The target is inorganic pyrophosphatase from Prosthecochloris.

Target sequence: MNFNPWHHVEIGKKQPDVVNSIIEISKGSKTKYELDKKSGMLMLDRVLYSSVFYPANYGFIPKTLGEDHDPLDIVVLSQCAIVPMCLVRARVVGVMRMIDHGEGDDKIIAVADDDMSVSGITDVNDISQHFYSELKHFFEEYKALEHKTVLVEDFQDAATAKQIITESIARYNETFGVAKEVRPVPSL

Starting minibinder: DEEEVRRIYDKLVREGYDPDYDEVRRLWREAKREGLTSDQKYFFTYYAEFGDEEDFDYLSWRR

Predicted structure:
């Protein structure tokens, strides 16, 4: 069996307050990597067309499932760029709600728990207005040359983010944690 | 029902696959007969259509 970080990495004993996160895309990167659900590898989805760069480390929370059938996304604030596939303990401080292709797409906002430069951030209100504007601009613009629109809503608080994480854990466990043995009848 | 099948088909197309609609419906109906949840029917269909035996075992091995 191949290693798949979505299924094989524990979310952490302090969830939903602190969760393990797997970085897909480093702060400052123009390359959009995405976990390939089948292989467990990172796949290059695209190089961004515009002059925008990821303003923070970006990845997913293991053993979570969103309504879009992907693991829950997370933005991890740190002074440093963090290498892809790195496991980072992330302390949850909020959520950014987005509409992408007419569907909701939530981004958990967290800080790297082991980075003292962000230790003073406990909720989205502690995040500078400049960083919020940068993050909003990035997500609204990174698909602009692809003729796609993304609407970014205001940040919501840590309590809302933790509820979304809890719901995503429950969805994951319902989908993968309790199953009958069911196999498709082969075609032909 | 048919709306659920269409949603699964459309999502597979958005992810870059080239699914056969009738095969997606067949797999969905099979998953429904087995009492799978909505999310489980998606992954049953996804792995049956585009996964290999190991990927499908991953979904089912808990037994």
């Amino acid at each position: 069996m191949n290693f798949n970080p979505w299924h094989h990495v524990e979310i952490g004993k302090k969830q939903p307050d602190v969760v393990n996160s797997i970085i897909e895309i480093s702060k400052g990167s123009k390359t959009k990597y995405e976990l390939d659900k089948k292989s467990g590898m990172l796949m290059l989805d695209r190089v961004l067309y515009s002059s925008v760069f990821y303003p923070a480390n970006y990845g997913f929370i293991p053993k979570t499932l969103g309504e879009d059938h992907d693991p829950l996304d997370i933005v991890v604030l740190s002074q440093c760029a963090i290498v892809p596939m790195c496991l980072v303990r992330a302390r949850v401080v909020g959520v950014m709600r987005m509409i992408d292709h007419g569907e909701g797409d939530d981004k958990i906002i967290a800080v790297a728990d082991d980075d003292m430069s962000v230790s003073g951030i406990t909720d989205v209100n502690d995040i500078s207005q400049h960083f919020y504007s940068e993050l909003k601009h990035f997500f609204e613009e990174y698909k602009a040359l692809e003729h796609k629109t993304v609407l970014v809503e205001d940040f919501q608080d840590a309590a809302t983010a933790k509820q979304i994480i809890t719901e995503s854990i429950a969805r994951y466990n319902e989908t993968f944690g309790v199953a009958k043995e069911v196999r498709p009848v082969p075609s032909l | 029902d048919e709306e659920e099948v269409r949603r699964i088909y459309d999502k597979l197309v958005r992810e870059g696959y080239d699914p056969d609609y009738d095969e997606v419906r067949r797999l969905w109906r099979e998953a429904k007969r087995e009492g799978l949840t909505s999310d489980q029917k998606y992954f049953f269909t996804y792995y049956a259509e585009f996964g290999d035996e190991e990927d499908f075992d991953y979904l089912s091995w808990r037994r």

Every structure and binding outcome here is a computed prediction, not a measurement.

Round 1. The binder's Asp39 touches target Leu65 and Thr175, hydrogen-bonds to His69 and forms a salt bridge with Arg171. Binder Asp57 pairs with target Arg183, and binder Arg62 rests on target Phe176 and Gly177. Could D39S, D57E and R62P cost the binder some grip?

Prediction: No, the grip stays about the same. Ser39 keeps only target Thr175, Glu57 makes glancing contacts and Pro62 makes none that last. The binder shifts, and new packing on target Pro186 may offset the losses. The starting design stays.

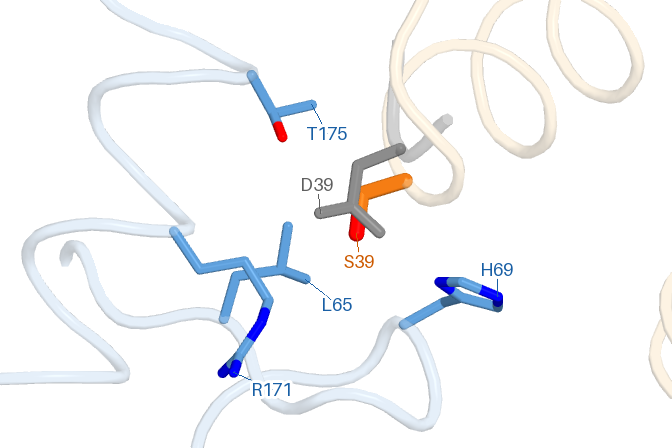
D39S, with the old side chain gray, the new one orange, and target Leu65, His69, Arg171 and Thr175 blue. These views use one predicted model apiece and draw its polar contacts as dashes; the text goes by what most predictions agree on, which may be fewer bonds.

Round 2. In the binder's second helix, Glu34 touches target Val182 and hydrogen-bonds through its backbone to target Lys180. Does E34V, together with D39S, reduce affinity?

Prediction: No, it leaves affinity roughly as is. Val34 loses contact and Ser39 again touches only target Thr175, while binder Phe56 finds target Phe176, perhaps compensating. Neither change is kept.

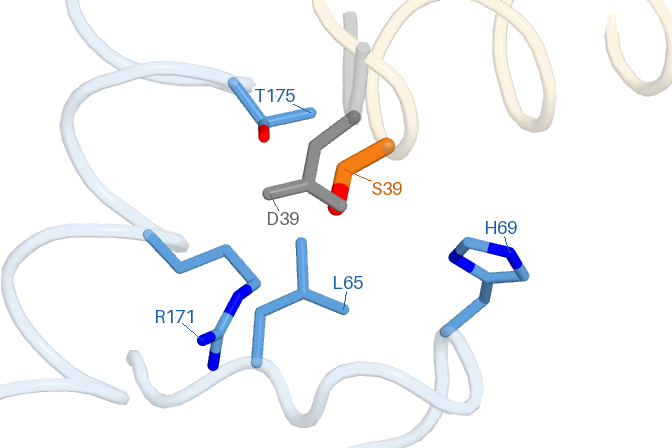
D39S beside target Leu65, His69, Arg171 and Thr175.

Round 3. Glu15, in the binder's first helix, pairs with target Lys37 but lies near the similarly charged target Asp70. Thr45, in its third helix, has no stable contact. Would E15D, D39S, T45I and D57E help or hurt?

Prediction: Help, making this the best design so far. In a shifted pose, Asp15 keeps the same neighbors, Ser39 meets target Arg171, Glu57 grazes target Arg183 and Ile45 stays off the interface. These contacts don't explain the gain, but all four changes carry forward.

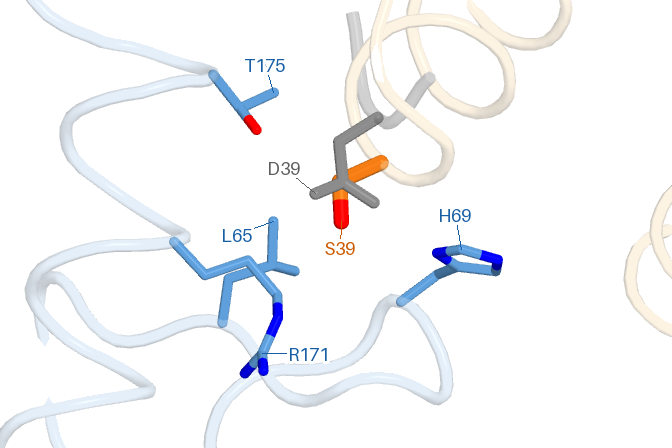
D39S among target Leu65, His69, Arg171 and Thr175.

Round 4. Binder Thr37 rests on target Glu174, Tyr46 brushes target Lys37 and Lys38, Phe50's backbone bonds to that same Lys38, and Phe56 now has no regular partner. Is binding lost with T37R, Y46D, F50E and F56D?

Prediction: Yes, binding declines sharply, and the binder cannot be placed reliably. Trading three aromatic rings for acids may disrupt its third and fourth helices. The changes are dropped.

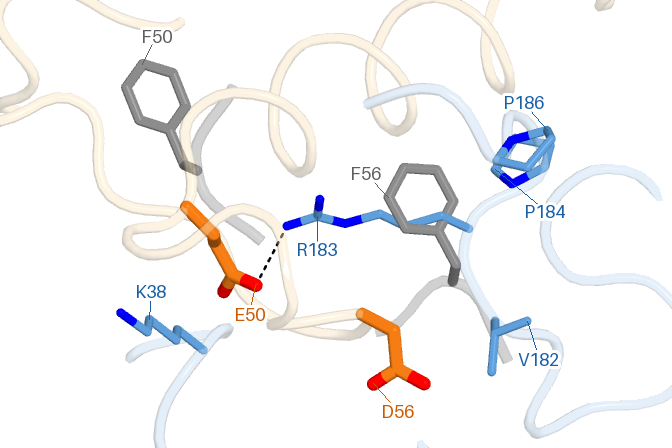
F50E and F56D with target Lys38, Val182, Arg183, Pro184 and Pro186.

Round 5. Binder Lys11 pairs with target Asp70, Glu30 is unengaged, Ser39 touches target Arg171, and Ser60 shares a backbone hydrogen bond with target Thr175. Does a variant with K11R, E30V, S39L and S60Y gain or lose affinity?

Prediction: It loses affinity and is set aside. Arg11 reaches target Asp68, His69 and Glu103, Val30 grazes target Val182, and Leu39 adds target Leu65 and His69. Tyr60 lies against target Phe176 and Ala179 but lacks the backbone bond. The extra bulk may push the binder into a poorer fit.

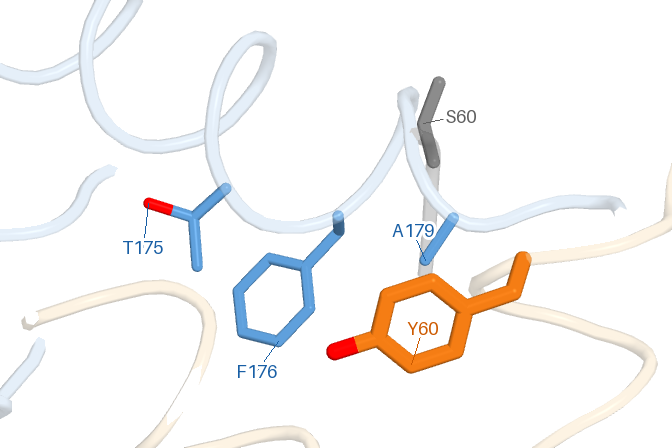
S60Y near target Thr175, Phe176 and Ala179, with the old binder laid onto the new pose.

Round 6. Binder Asp15 pairs with target Lys37, Ser39 touches target Arg171, and Arg26, in the second helix, has no lasting partner. Would D15E, R26E and S39D make it bind any differently from the best design so far?

Prediction: Yes, more weakly, so none is kept. Asp39 recovers its bonds to target His69 and Arg171, and Glu26 stays unengaged. However, binder Glu15 and Lys11 lack the salt bridges to target Lys37 and Asp70, which may outweigh that recovery.

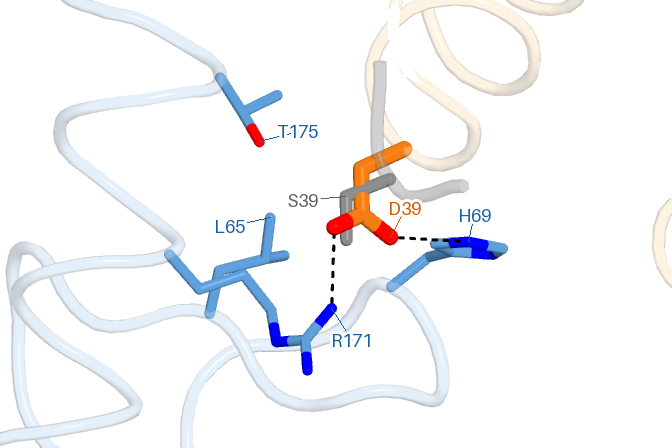
S39D with target Leu65, His69, Arg171 and Thr175.

Round 7. Phe43, on the binder's third helix, nestles among target Trp6, Lys37, Leu65, His69, Thr175 and Phe176. Binder Phe50, Glu54 and Ser60 contact target Lys38, Met1 and Thr175, respectively. Could F43Q, F50R, E54M and S60D cost some grip?

Prediction: Yes, the grip loosens. Gln43 bonds to the backbone of target His69 but packs against only Thr175 and Phe176. Arg50 skims target Lys38, while Met54 and Asp60 disengage. A polar amide probably fills this largely hydrophobic pocket less well than a ring, though any of the four could contribute. All are discarded.

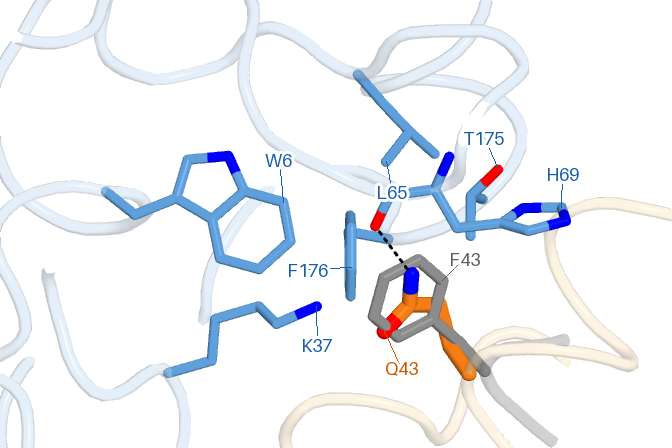
F43Q amid target Trp6, Lys37, Leu65, His69, Thr175 and Phe176.

Round 8. Binder Tyr17 brushes target Asp36 from a loop, Phe43 fills its pocket, and Tyr58 leans on target His7 and Phe176. Do Y17I, F43I and Y58I reduce affinity?

Prediction: Yes, greatly, leaving no dependable pose. Isoleucine is hydrophobic, but its branched shape may be a poor substitute for flat rings against the target's aromatic residues. The round 3 design stands.

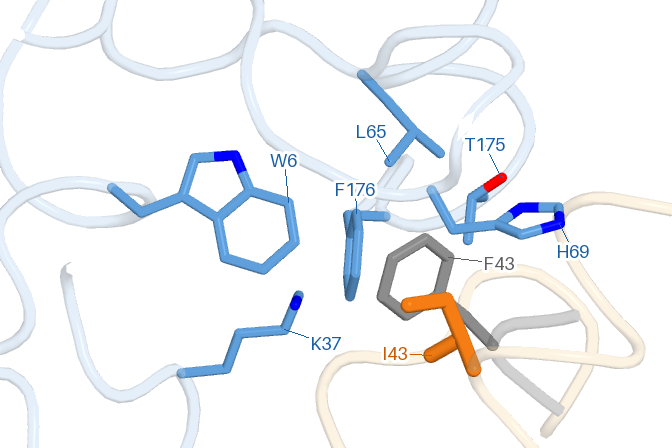
F43I with target Trp6, Leu65, His69 and Phe176.

Round 9. Binder Asp15 sits near target Lys37 and Asp70, Arg26 remains free, and Tyr42 lies against target His69. Would D15R, R26E and Y42N help or hurt?

Prediction: Hurt, badly, and the variant is dropped. With no trustworthy pose, the cause is uncertain. Arg15 might repel target Lys37, or the small Asn42 might fail to cover target His69.

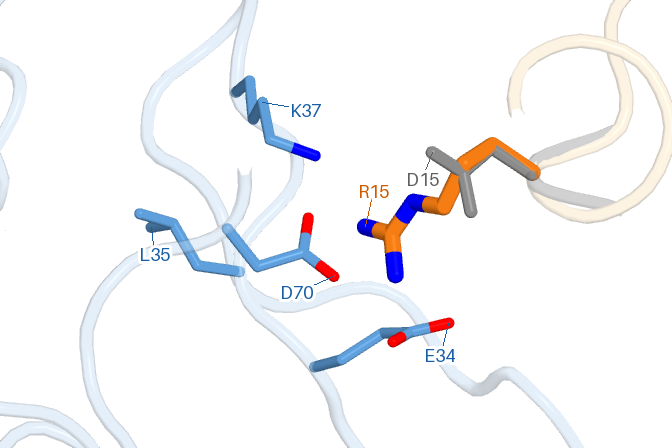
D15R near target Glu34, Leu35, Lys37 and Asp70, with the variant laid onto the earlier design's pose.

Round 10. Binder Asp1 and Trp61 sit in loops without stable target contacts, and Ser38 just reaches target His69. Is binding lost with D1G, S38K and W61F?

Prediction: No, it's gained, and all three join the best design so far. Gly1 remains free, Lys38 still grazes target His69, and Phe61 lightly meets target Thr175. Such small differences leave the improvement unexplained.

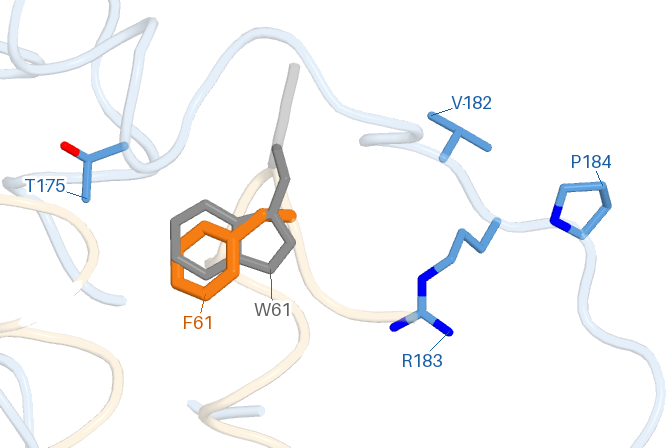
W61F with target Thr175, Val182, Arg183 and Pro184.

Round 11. Binder Arg7 skims target Glu103, Lys11 pairs with target Asp70 near the target's positive Lys37, and Glu54 bonds to the backbone of target Met1. Does the R7K, K11R and E54D variant gain or lose affinity?

Prediction: It loses affinity and is not kept. Arg11 adds a bond to the backbone of target Asp68, but Lys7 and Asp54 lose contact, and binder Asp15 loses its salt bridge. Every charge is preserved, so side-chain reach and shape probably matter.

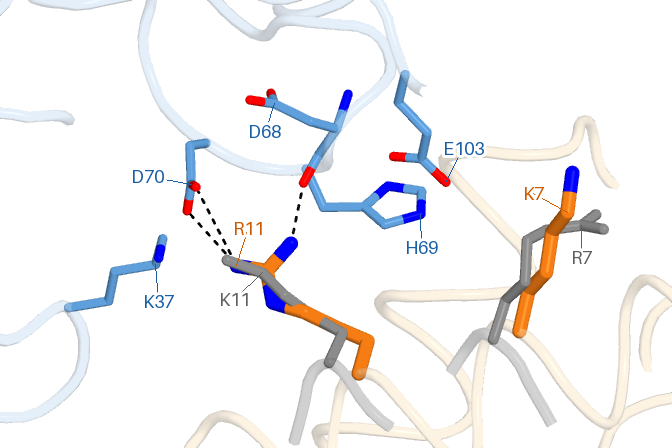
K11R and R7K with target Lys37, Asp68, His69, Asp70 and Glu103.

Round 12. Binder Phe43 and Leu59 both press on target Phe176, Asp15 pairs with target Lys37, and Glu57 grazes target Met1. Would D15E, F43M, E57L and L59V make it bind any differently?

Prediction: Yes, far more weakly, and no convincing pose emerges. Flexible methionine and shorter valine may undo the packing around target Phe176, though neither is tested alone. The round 10 design stands.

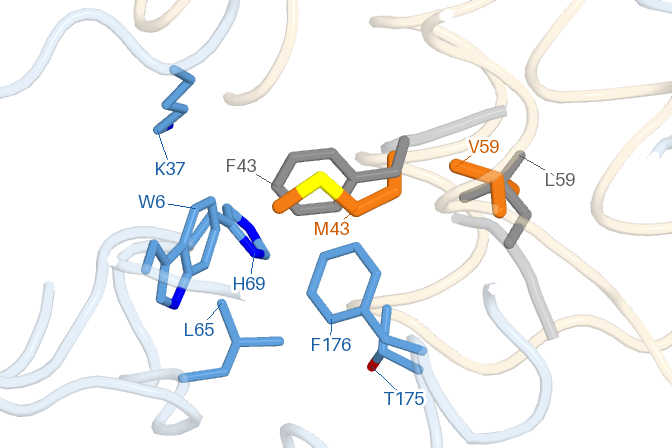
F43M and L59V with target Trp6, Leu65, His69, Thr175 and Phe176.

Round 13. Binder Arg7 and Phe61 lightly touch target Glu103 and Thr175, respectively, while Glu54 holds target Met1 and Phe43 occupies its pocket. Could R7N, F43Q, E54K and F61Q cost some grip?

Prediction: Yes, the grip loosens dramatically. Gln43 retains only target Thr175 and Phe176, and the other three disengage. The binder shifts, gaining contacts along the target's tail but losing the bonds from its own Ser60 to target Glu174 and Thr175. That appears to be a poor trade, and the variant is dropped.

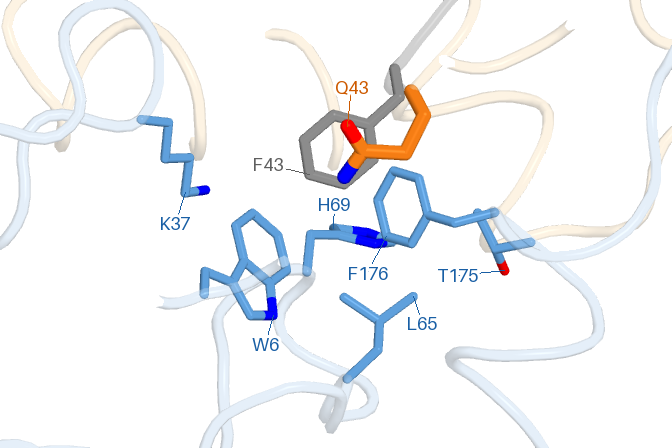
F43Q beside target Trp6, Lys37, Leu65, His69, Thr175 and Phe176.

Round 14. Around the pocket-filling Phe43, binder Ser39 touches target Arg171 and Phe50 bonds to target Lys38; farther along, Glu57 skims target Met1. Do S39P, F43Y, F50M and E57I reduce affinity?

Prediction: Yes, they reduce it and are discarded. Tyr43 keeps target Trp6, His69 and Phe176 and bonds to His69's backbone, but loses its other partners. Pro39 moves to target Thr175, Met50 only grazes target Lys38, and Ile57 comes free. The added hydroxyl may reposition the ring, or proline may disturb the helix.

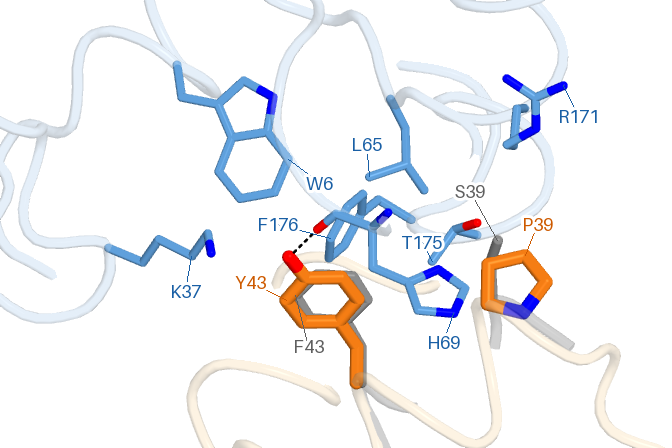
F43Y and S39P with target Trp6, Leu65, His69, Arg171, Thr175 and Phe176.

Round 15. In the binder's third helix, Tyr46 brushes target Lys37 and Lys38, while Glu49 has no regular partner. Would Y46L and E49L help or hurt?

Prediction: Help, and both are kept. Neither leucine makes a lasting target contact, and binder Asp15 loses its bridge to target Lys37. Binder Lys11 no longer sits near that lysine, possibly easing repulsion, and leucine may stabilize the helix, but the contacts offer no firm explanation.

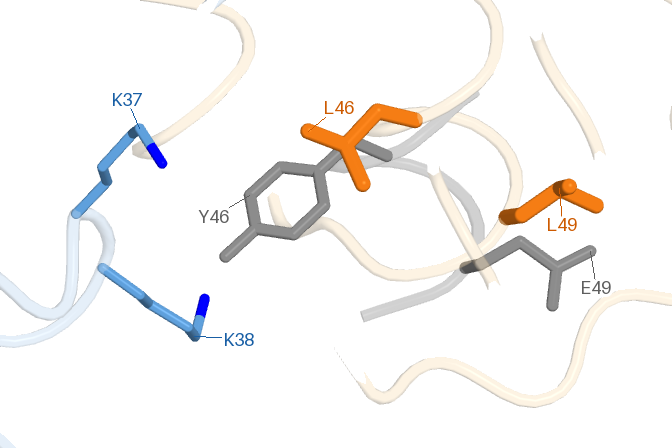
Y46L and E49L with target Lys37 and Lys38.

The round 15 design is the overall best and is predicted to bind far better than the start. It carries D1G, E15D, S38K, D39S, T45I, Y46L, E49L, D57E and W61F.

Final sequence: GEEEVRRIYDKLVRDGYDPDYDEVRRLWREAKREGLTKSQKYFFILYALFGDEEDFEYLSFRR

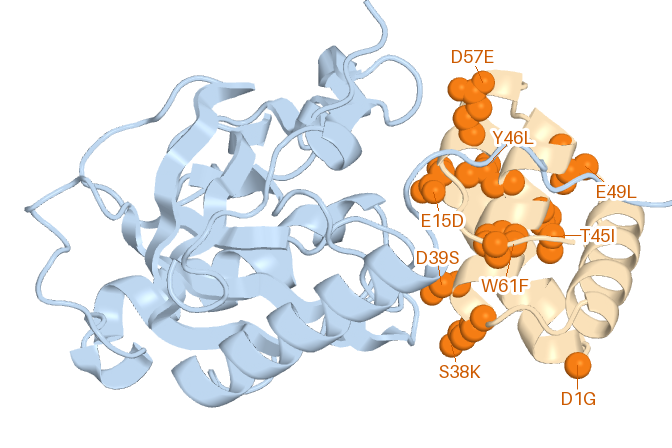
The final complex, with the target pale blue, the binder pale orange and side chains that differ from the start as orange spheres.

The predictions favor a binder built around Phe43, its ring set among target Trp6, Leu65, His69, Thr175 and Phe176. Aromatic and hydrophobic side chains support it: Tyr42 on target His69, Tyr58 on target His7 and His8, and Leu59 on target Phe176. Polar Thr37, Gln40 and Ser60 hydrogen-bond to the target's Glu174–Thr175 stretch, and a small Ser39 sits by target Arg171. At the edges, binder Arg7 and Lys11 pair with target Glu103 and Asp70, and binder Asp52 and Asp55 with target Lys38.

They disfavor replacing binder Phe43, even with tyrosine, disturbing Ser60's backbone bonds, or swapping several aromatics for acids, although each warning comes from grouped changes. Extra contacts alone do not ensure better predicted binding, and every improvement includes changes at positions with little or no target contact.